# Mutating a minibinder against a SnoaL-like protein

The target is a SnoaL-like domain-containing protein from a Nitrososphaerota archaeon.

Target sequence: MRVQEEERQKILSRVMAVPEAISMKNKSRILKMYDSFNPKFSSFEDVPDYSLVDGSRFRRFIEELSEIKSASIDRQKVRLDFLAKDVALVTGVDDWRIETRGRVSKGRSRFTIIFWRRGTWKVIHEHFTRIPRQKDG

Starting binder sequence: DDDDLDDLDSEEDQALMMKFMELFSEAENTTDKKEKKAVYSQIYALSKAHGLEQYFVSEDILEVLLQ

The two are predicted to dock like this:
Amino acid sequence: MRVQEEERQKILSRVMAVPEAISMKNKSRILKMYDSFNPKFSSFEDVPDYSLVDGSRFRRFIEELSEIKSASIDRQKVRLDFLAKDVALVTGVDDWRIETRGRVSKGRSRFTIIFWRRGTWKVIHEHFTRIPRQKDG
Amino acid sequence: DDDDLDDLDSEEDQALMMKFMELFSEAENTTDKKEKKAVYSQIYALSKAHGLEQYFVSEDILEVLLQ
């Protein structure tokens, strides 16, 4: 149906805009795509201490984007499934590289993102899990 | 309007986002119910003035304001 395809494209646009917004340190744009002012918001990040992140802590992470020298995120293998009219499940893989204070970190992570439509589509939950590298023998 | 992602560069948008972050921080750090409700009222009023209820006004805030 044309209406569902339009909603699909809005969500996919947001999914692909997140890596760019992080790279540009565009805090306002990130915070418009994430429902982090909603008390139901939560996130599991793939970095220590692996605790559940609520909206308040997520917003602090976004404030800290200015401390990153550079970030590159190659978001790929994106799949979107509507679980309900106003709920979408998005999965995929990120190859990422982040530089802070002369330190470079890189990795590959799986993500699961839940979008909930409240006026517009916003992220209500996301979960990142690091994919271990297989060493060449 | 349903697509405000295209209007992300203005200093006004950044200043407004900063004000909302301050208000939510105030509400989260306030233990007095009357003061917390007053901050939620400010969040609601500011949201309505800018057409931003979809970003900042949750059912939980509305329930508090209607009590």

All structures and binding outcomes here are computational predictions, not experimental measurements.

## 1. D2Y, L8E, F24Y, Q54E

With D2Y, L8E, F24Y and Q54E, the binder is predicted to bind about as tightly as the starting design, which remains the reference for building and judging variants.

The binder's N-terminal loop loses its salt bridge to target K10 and its packing against target K32, while position 54 releases target G119, T120 and K122. New contacts may compensate: binder Y2 meets target S13, and binder D9 pairs with K32. In helix 1, Y24 keeps an aromatic ring against target F37 and also reaches target R59.

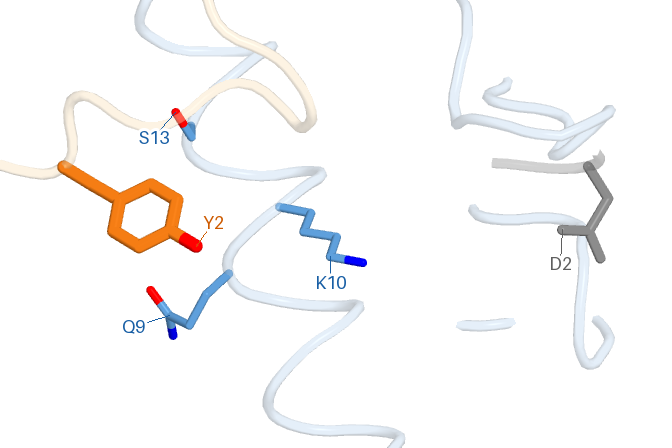
D2Y is shown with the old side chain in gray, the new one in orange, and target Q9, K10 and S13 in blue. Here and below, any dashes link polar atoms that lie close in one sampled model; only those that persist from model to model count as bonds in the text.

## 2. L8F, D13G, F24H, Q54P

With L8F, D13G, F24H and Q54P, the modelled complex seems more loosely bound, and the binder cannot be placed reliably. In the reference, binder D13 forms a salt bridge with target K32, and binder Q54 has a backbone hydrogen bond with target K122. Glycine and proline both tend to destabilize helices, so helices 1 and 3 may suffer.

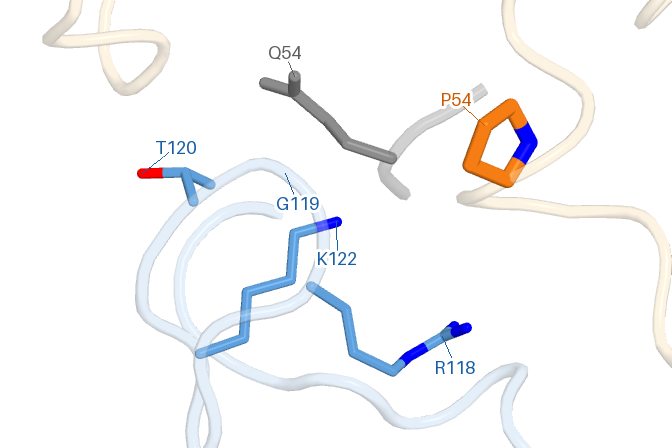
Q54P is shown beside target R118, G119, T120 and K122.

## 3. D7N, D13R, F24M

D7N, D13R and F24M leave the design a much weaker binder in prediction, with no dependable binding geometry. Binder D7 has no stable contact to lose. Likelier causes are a positive R13 facing target K32 and the removal of the ring that rests on target F37.

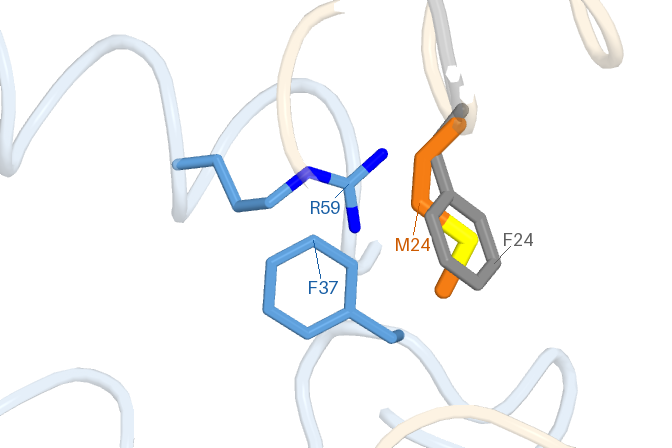
F24M is overlaid on the reference pose near target F37 and R59.

## 4. M21E, Y55V, S58L

With M21E, Y55V and S58L applied, predicted binding is greatly reduced and the pose is uncertain. In the reference, binder M21 lies among target L31, F37, R59 and E63, binder Y55 rests on target K32, and binder S58 only grazes the surface. A glutamate at 21 may fit poorly beside two hydrophobic residues and another acid.

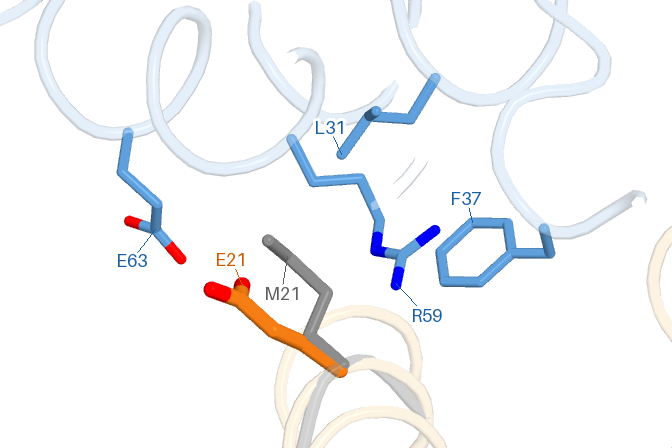
M21E is overlaid on the reference pose among target L31, F37, R59 and E63.

## 5. D2N, D13N, F20Y, F56I

The D2N, D13N, F20Y and F56I variant shows reduced computed binding, without a trustworthy pose. The asparagines neutralize the binder's partners for target K10 and K32. The other mutations alter F56, which lies against target F37, and F20, which brushes it. Charge and packing effects cannot be separated here.

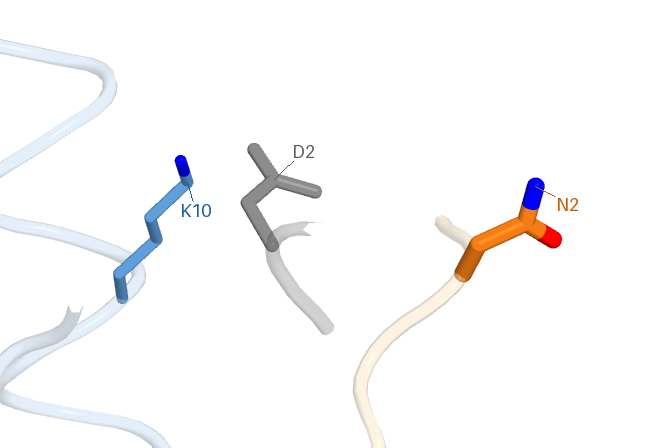
D2N is overlaid on the reference pose near target K10.

## 6. D2N, L8F, F24L, D60G

The D2N, L8F, F24L and D60G variant's predicted affinity sinks far below the reference's, and its placement is unresolved. The original residues contact target K10, K32, F37 and P39, respectively. Leucine at 24 is hydrophobic but lacks a flat ring, and glycine may loosen binder helix 4; either could contribute.

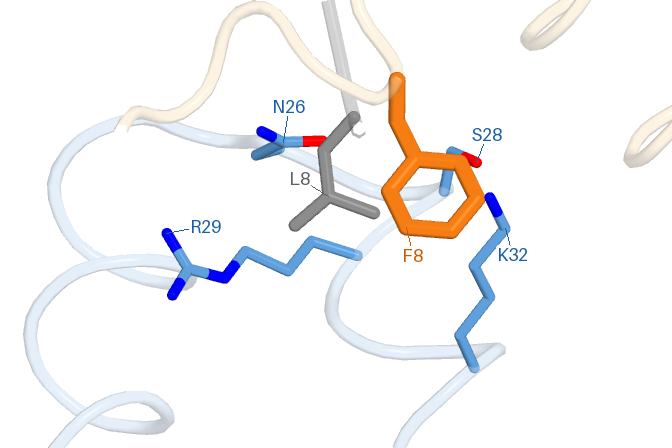
L8F is overlaid on the reference pose near target N26, S28, R29 and K32.

## 7. L5V, E28R, Y55F

With L5V, E28R and Y55F, the binder is expected to bind about as tightly as before, so the reference stands.

Binder V5 loses the leucine's packing against target R14 and M33. Binder R28 still touches target S56 but gives up the salt bridge to target R59 and approaches the like-charged R60. Meanwhile, binder F55 shifts to target T120 and K122, and helix 1 gains packing on target S28 and K32, which may offset the losses.

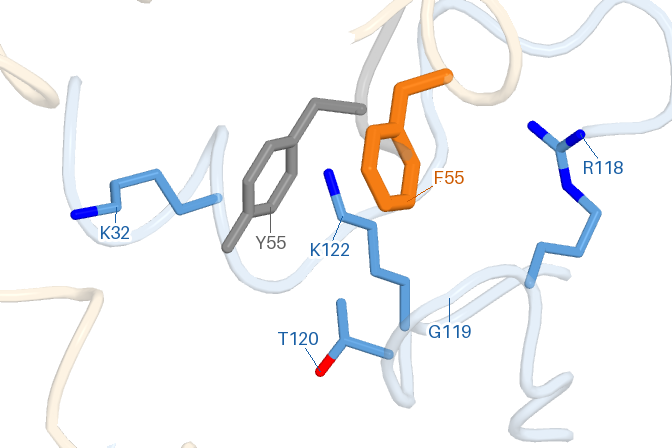
Y55F is shown with target K32, R118, T120 and K122.

## 8. D2R, L8E, D13L, F24I

With D2R, L8E, D13L and F24I, the modelled complex seems far more loosely bound and has no clear arrangement. The binder loses the acids that pair with target K10 and K32, and R2 might repel K10. Isoleucine at 24 also removes an aromatic partner of target F37.

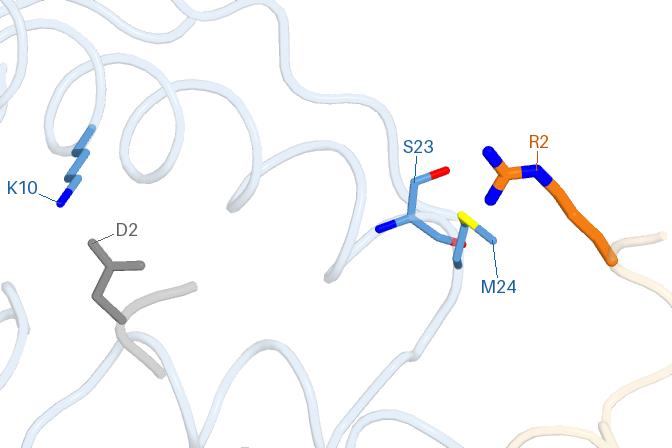
D2R is overlaid on the reference pose near target K10, S23 and M24.

## 9. D4A, M17L, F24V, Y55P

D4A, M17L, F24V and Y55P leave a weaker predicted binder whose contacts cannot be assigned. In the reference, binder D4 has no lasting contact, while M17 touches target L31 and F37. Leucine is a conservative replacement, so the small valine at 24 and the proline in helix 3 are more plausible causes.

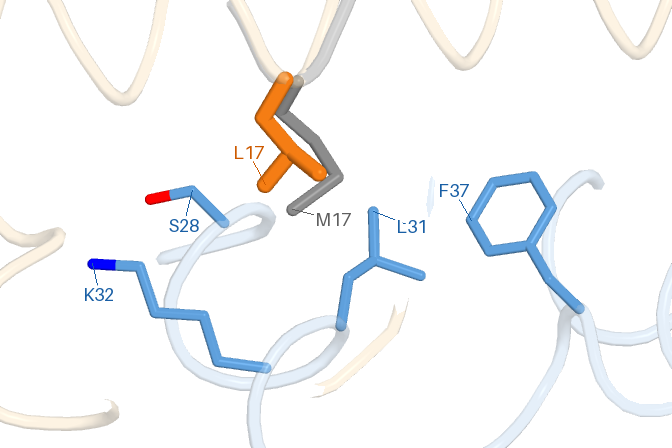
M17L is shown with target S28, L31, K32 and F37.

## 10. D2H, M17L, F24I

With D2H, M17L and F24I applied, binding is expected to be reduced, and the pose is again doubtful. The binder gives up the acid facing target K10 and alters two side chains touching target F37. A branched isoleucine may be a poor substitute for the ring at 24.

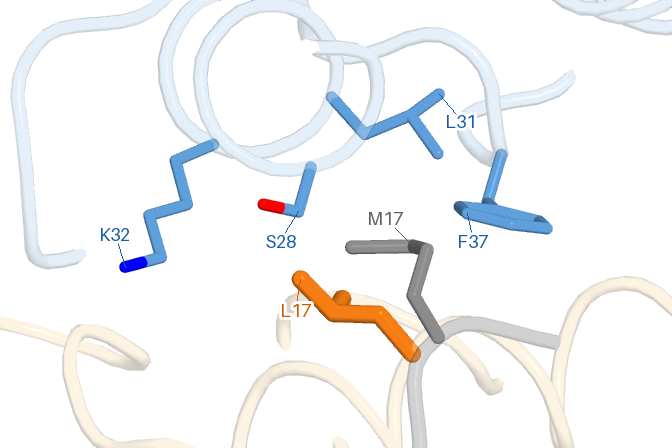
Target S28, L31, K32 and F37 are drawn around M17L.

## 11. L8N, F20Q, F24Q

The L8N, F20Q and F24Q variant shows reduced predicted binding, with no reliable docking position. Polar amides replace the binder's leucine against target K32 and two of its phenylalanines near target F37. The binder probably buries less nonpolar surface as a result.

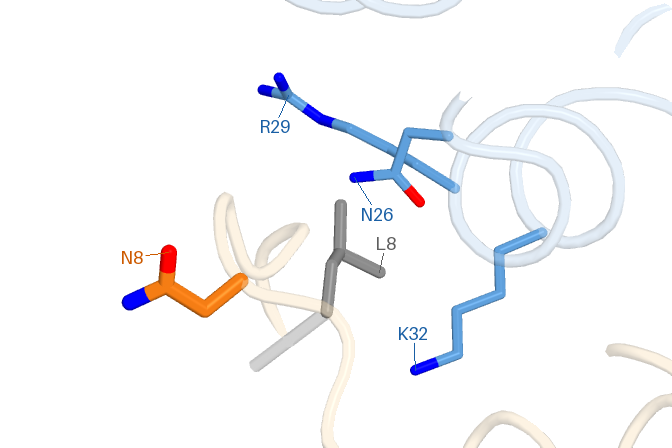
L8N is shown beside target N26, R29 and K32.

## 12. D13F, F20M, Q54K

The D13F, F20M and Q54K variant's predicted affinity rises above the reference's. It becomes the new reference, and all three mutations carry forward.

Binder F13 packs against target K32 in place of the salt bridge. The flexible M20 settles on target F37, which F20 only brushed, and binder K54 makes its backbone hydrogen bond with target R118 instead of K122. Binder Q14 and M18 gain packing around target K27 and S28, while binder Y55 leaves K32. A better overall fit of helix 1 may explain the gain, but no mutation is isolated.

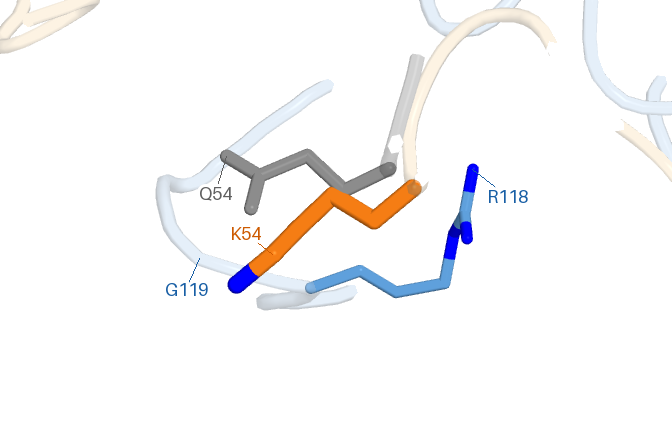
Q54K is shown near target R118 and G119, with the old binder overlaid on the new pose.

## 13. D4G, Y55F, F56E

With D4G, Y55F and F56E, the binder is predicted to bind much less tightly, in no well-defined orientation. In the new reference, binder D4 only skims target T120, while Y55 hydrogen-bonds to the backbone of target R118 and T120. Removing its hydroxyl may matter, as may replacing binder F56 with a charge beside the hydrophobic target F37.

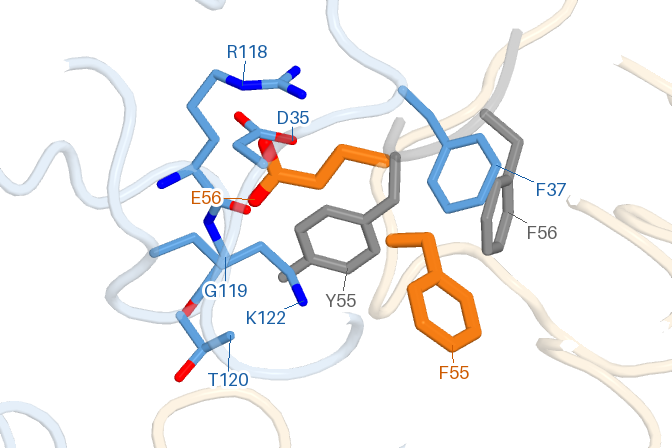
Y55F and F56E are overlaid on the reference pose near target F37, R118, T120 and K122.

## 14. L8E, S10D, M20F

With L8E, S10D and M20F, the computed complex seems more loosely bound. Binder L8 packs against target R29 and K32, whereas E8 hardly reaches K32, and binder M17 loses target L31. Position 10 has no persistent contact either way, and position 20 keeps target F37. The lost packing may explain the decline in this combination.

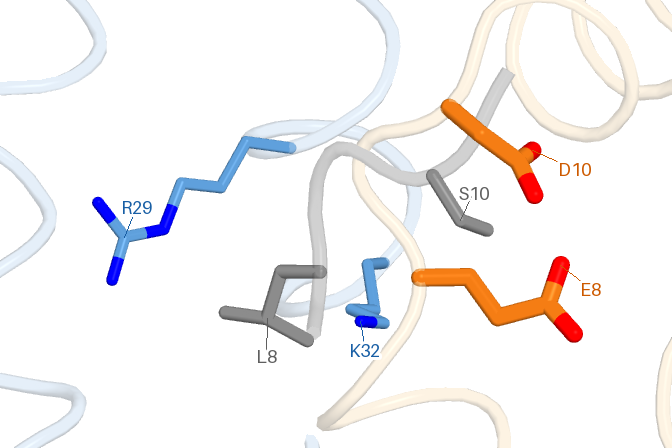
L8E and S10D are shown with target R29 and K32.

## 15. D9R, Q14Y, M17Y

D9R, Q14Y and M17Y leave a much weaker predicted binder that cannot be positioned with confidence. In the reference, binder Q14 and M17 sit against target S28, with M17 also on L31, so two tyrosines may crowd this patch. Binder R9 could also be repelled by target R29.

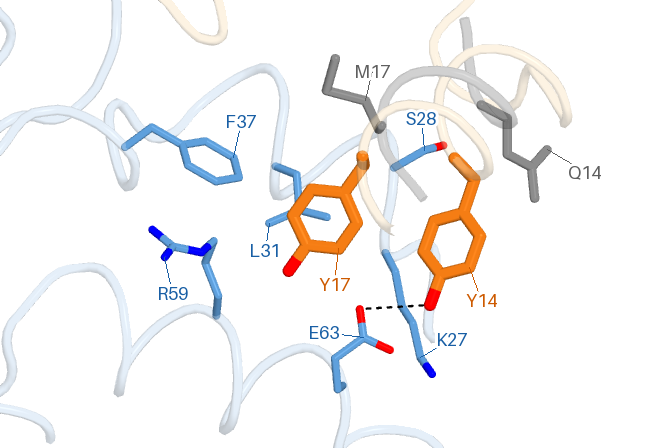
M17Y and Q14Y are shown with target K27, S28, L31 and F37.

## 16. M18I, F24M, E28G

With M18I, F24M and E28G applied, modelled binding is sharply reduced, and no convincing pose emerges. All three alter helix 1 contacts: binder M18 with target K27 and S28, F24 with target F37 and R59, and E28 with target S56 and R59. Losing both the ring and the acid beside R59 may be especially costly.

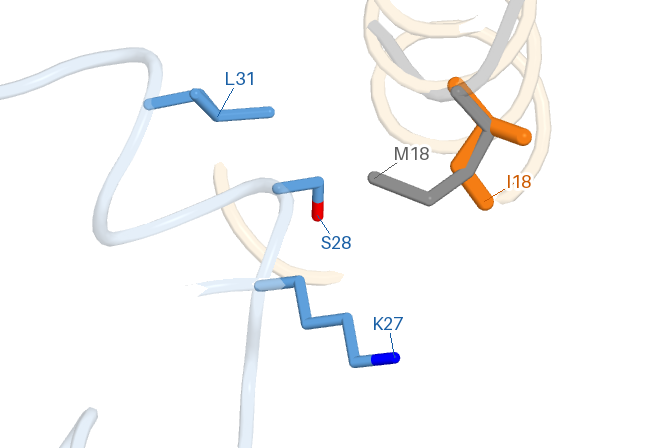
M18I is overlaid on the reference pose near target K27, S28 and L31.

## 17. L8E, F13D, M17L, Y55R

The L8E, F13D, M17L and Y55R variant shows greatly improved predicted binding and becomes the reference, keeping all four mutations.

They converge on target K32. Binder E8 makes a backbone hydrogen bond with it, D13 restores the salt bridge, and L17 packs against it alongside target S28 and L31. Binder R55 hydrogen-bonds to the backbone of target L31 and K32, despite lying near the positive target K122. The unmutated binder D4 now pairs with K122 and engages target G119 and T120.

This network probably acts as a whole. L8E and M17L also occur in variants with weaker predicted binding, so a failed combination does not condemn each of its mutations.

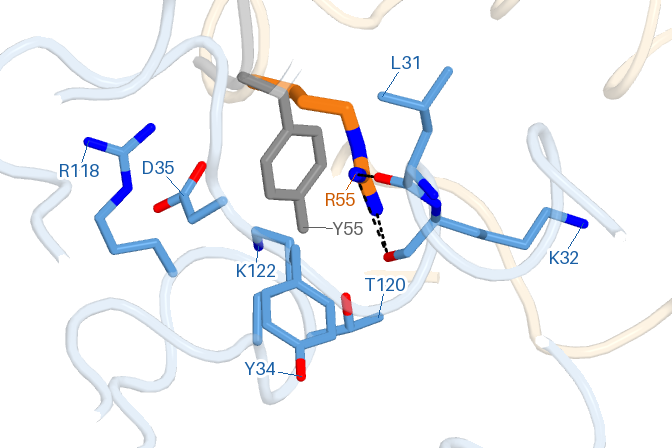
Y55R is shown with target L31, K32, R118, T120 and K122.

## 18. D4L, L5I, E8Q, R55N

The D4L, L5I, E8Q and R55N variant's computed affinity falls far below the reference's. Binder I5 and Q8 preserve their contacts with target K32. However, binder L4 loses target G119, T120 and K122, and the shorter N55 no longer bonds to the target backbone. Positions 4 and 55 are therefore the likelier causes.

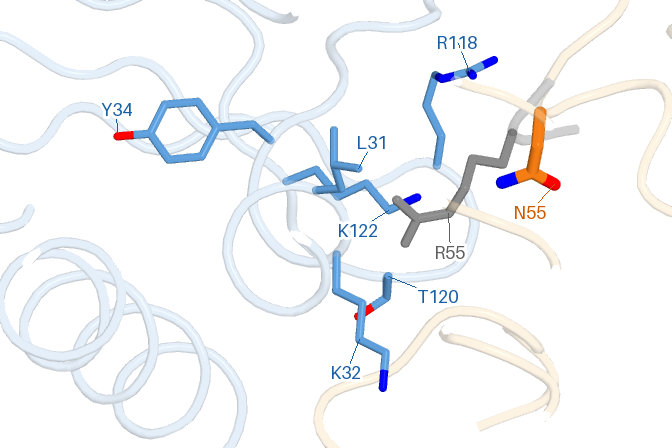
R55N is shown with target L31, K32, T120 and K122.

## What the target wants from a binder

Variant 17 is the best design overall, with a confidently modelled interface and far stronger predicted binding than the start. It carries L8E, M17L, F20M, Q54K and Y55R, with position 13 back at aspartate.

Final binder sequence: DDDDLDDEDSEEDQALLMKMMELFSEAENTTDKKEKKAVYSQIYALSKAHGLEKRFVSEDILEVLLQ

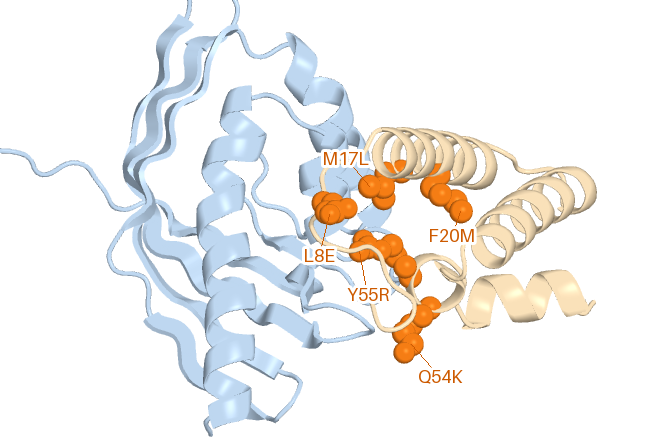
The final complex is shown with the target in pale blue, the binder in pale orange, and side chains that differ from the start as orange spheres.

The predictions favor hydrophobic cover for target L31 and F37, supplied by binder L17, M20, M21, F24 and F56. Position 24 appears to prefer phenylalanine or tyrosine, since every variant with another residue there fares worse.

They also favor a polar network around target K32 and K122: aspartates at binder positions 4 and 13, backbone hydrogen bonds involving the N-terminal loop, and a long hydrogen-bond donor such as arginine at 55. Binder K54 adds contact with target R118, and binder E28 with target S56 and R59, although the salt bridges at 13 and 28 are each dispensable in some combinations.

The predictions disfavor acids at binder positions 21 and 56, paired tyrosines at 14 and 17, glycine or proline at helical contact positions, and the joint loss of D4 and R55. Because every variant combines mutations, each of these preferences remains an inference.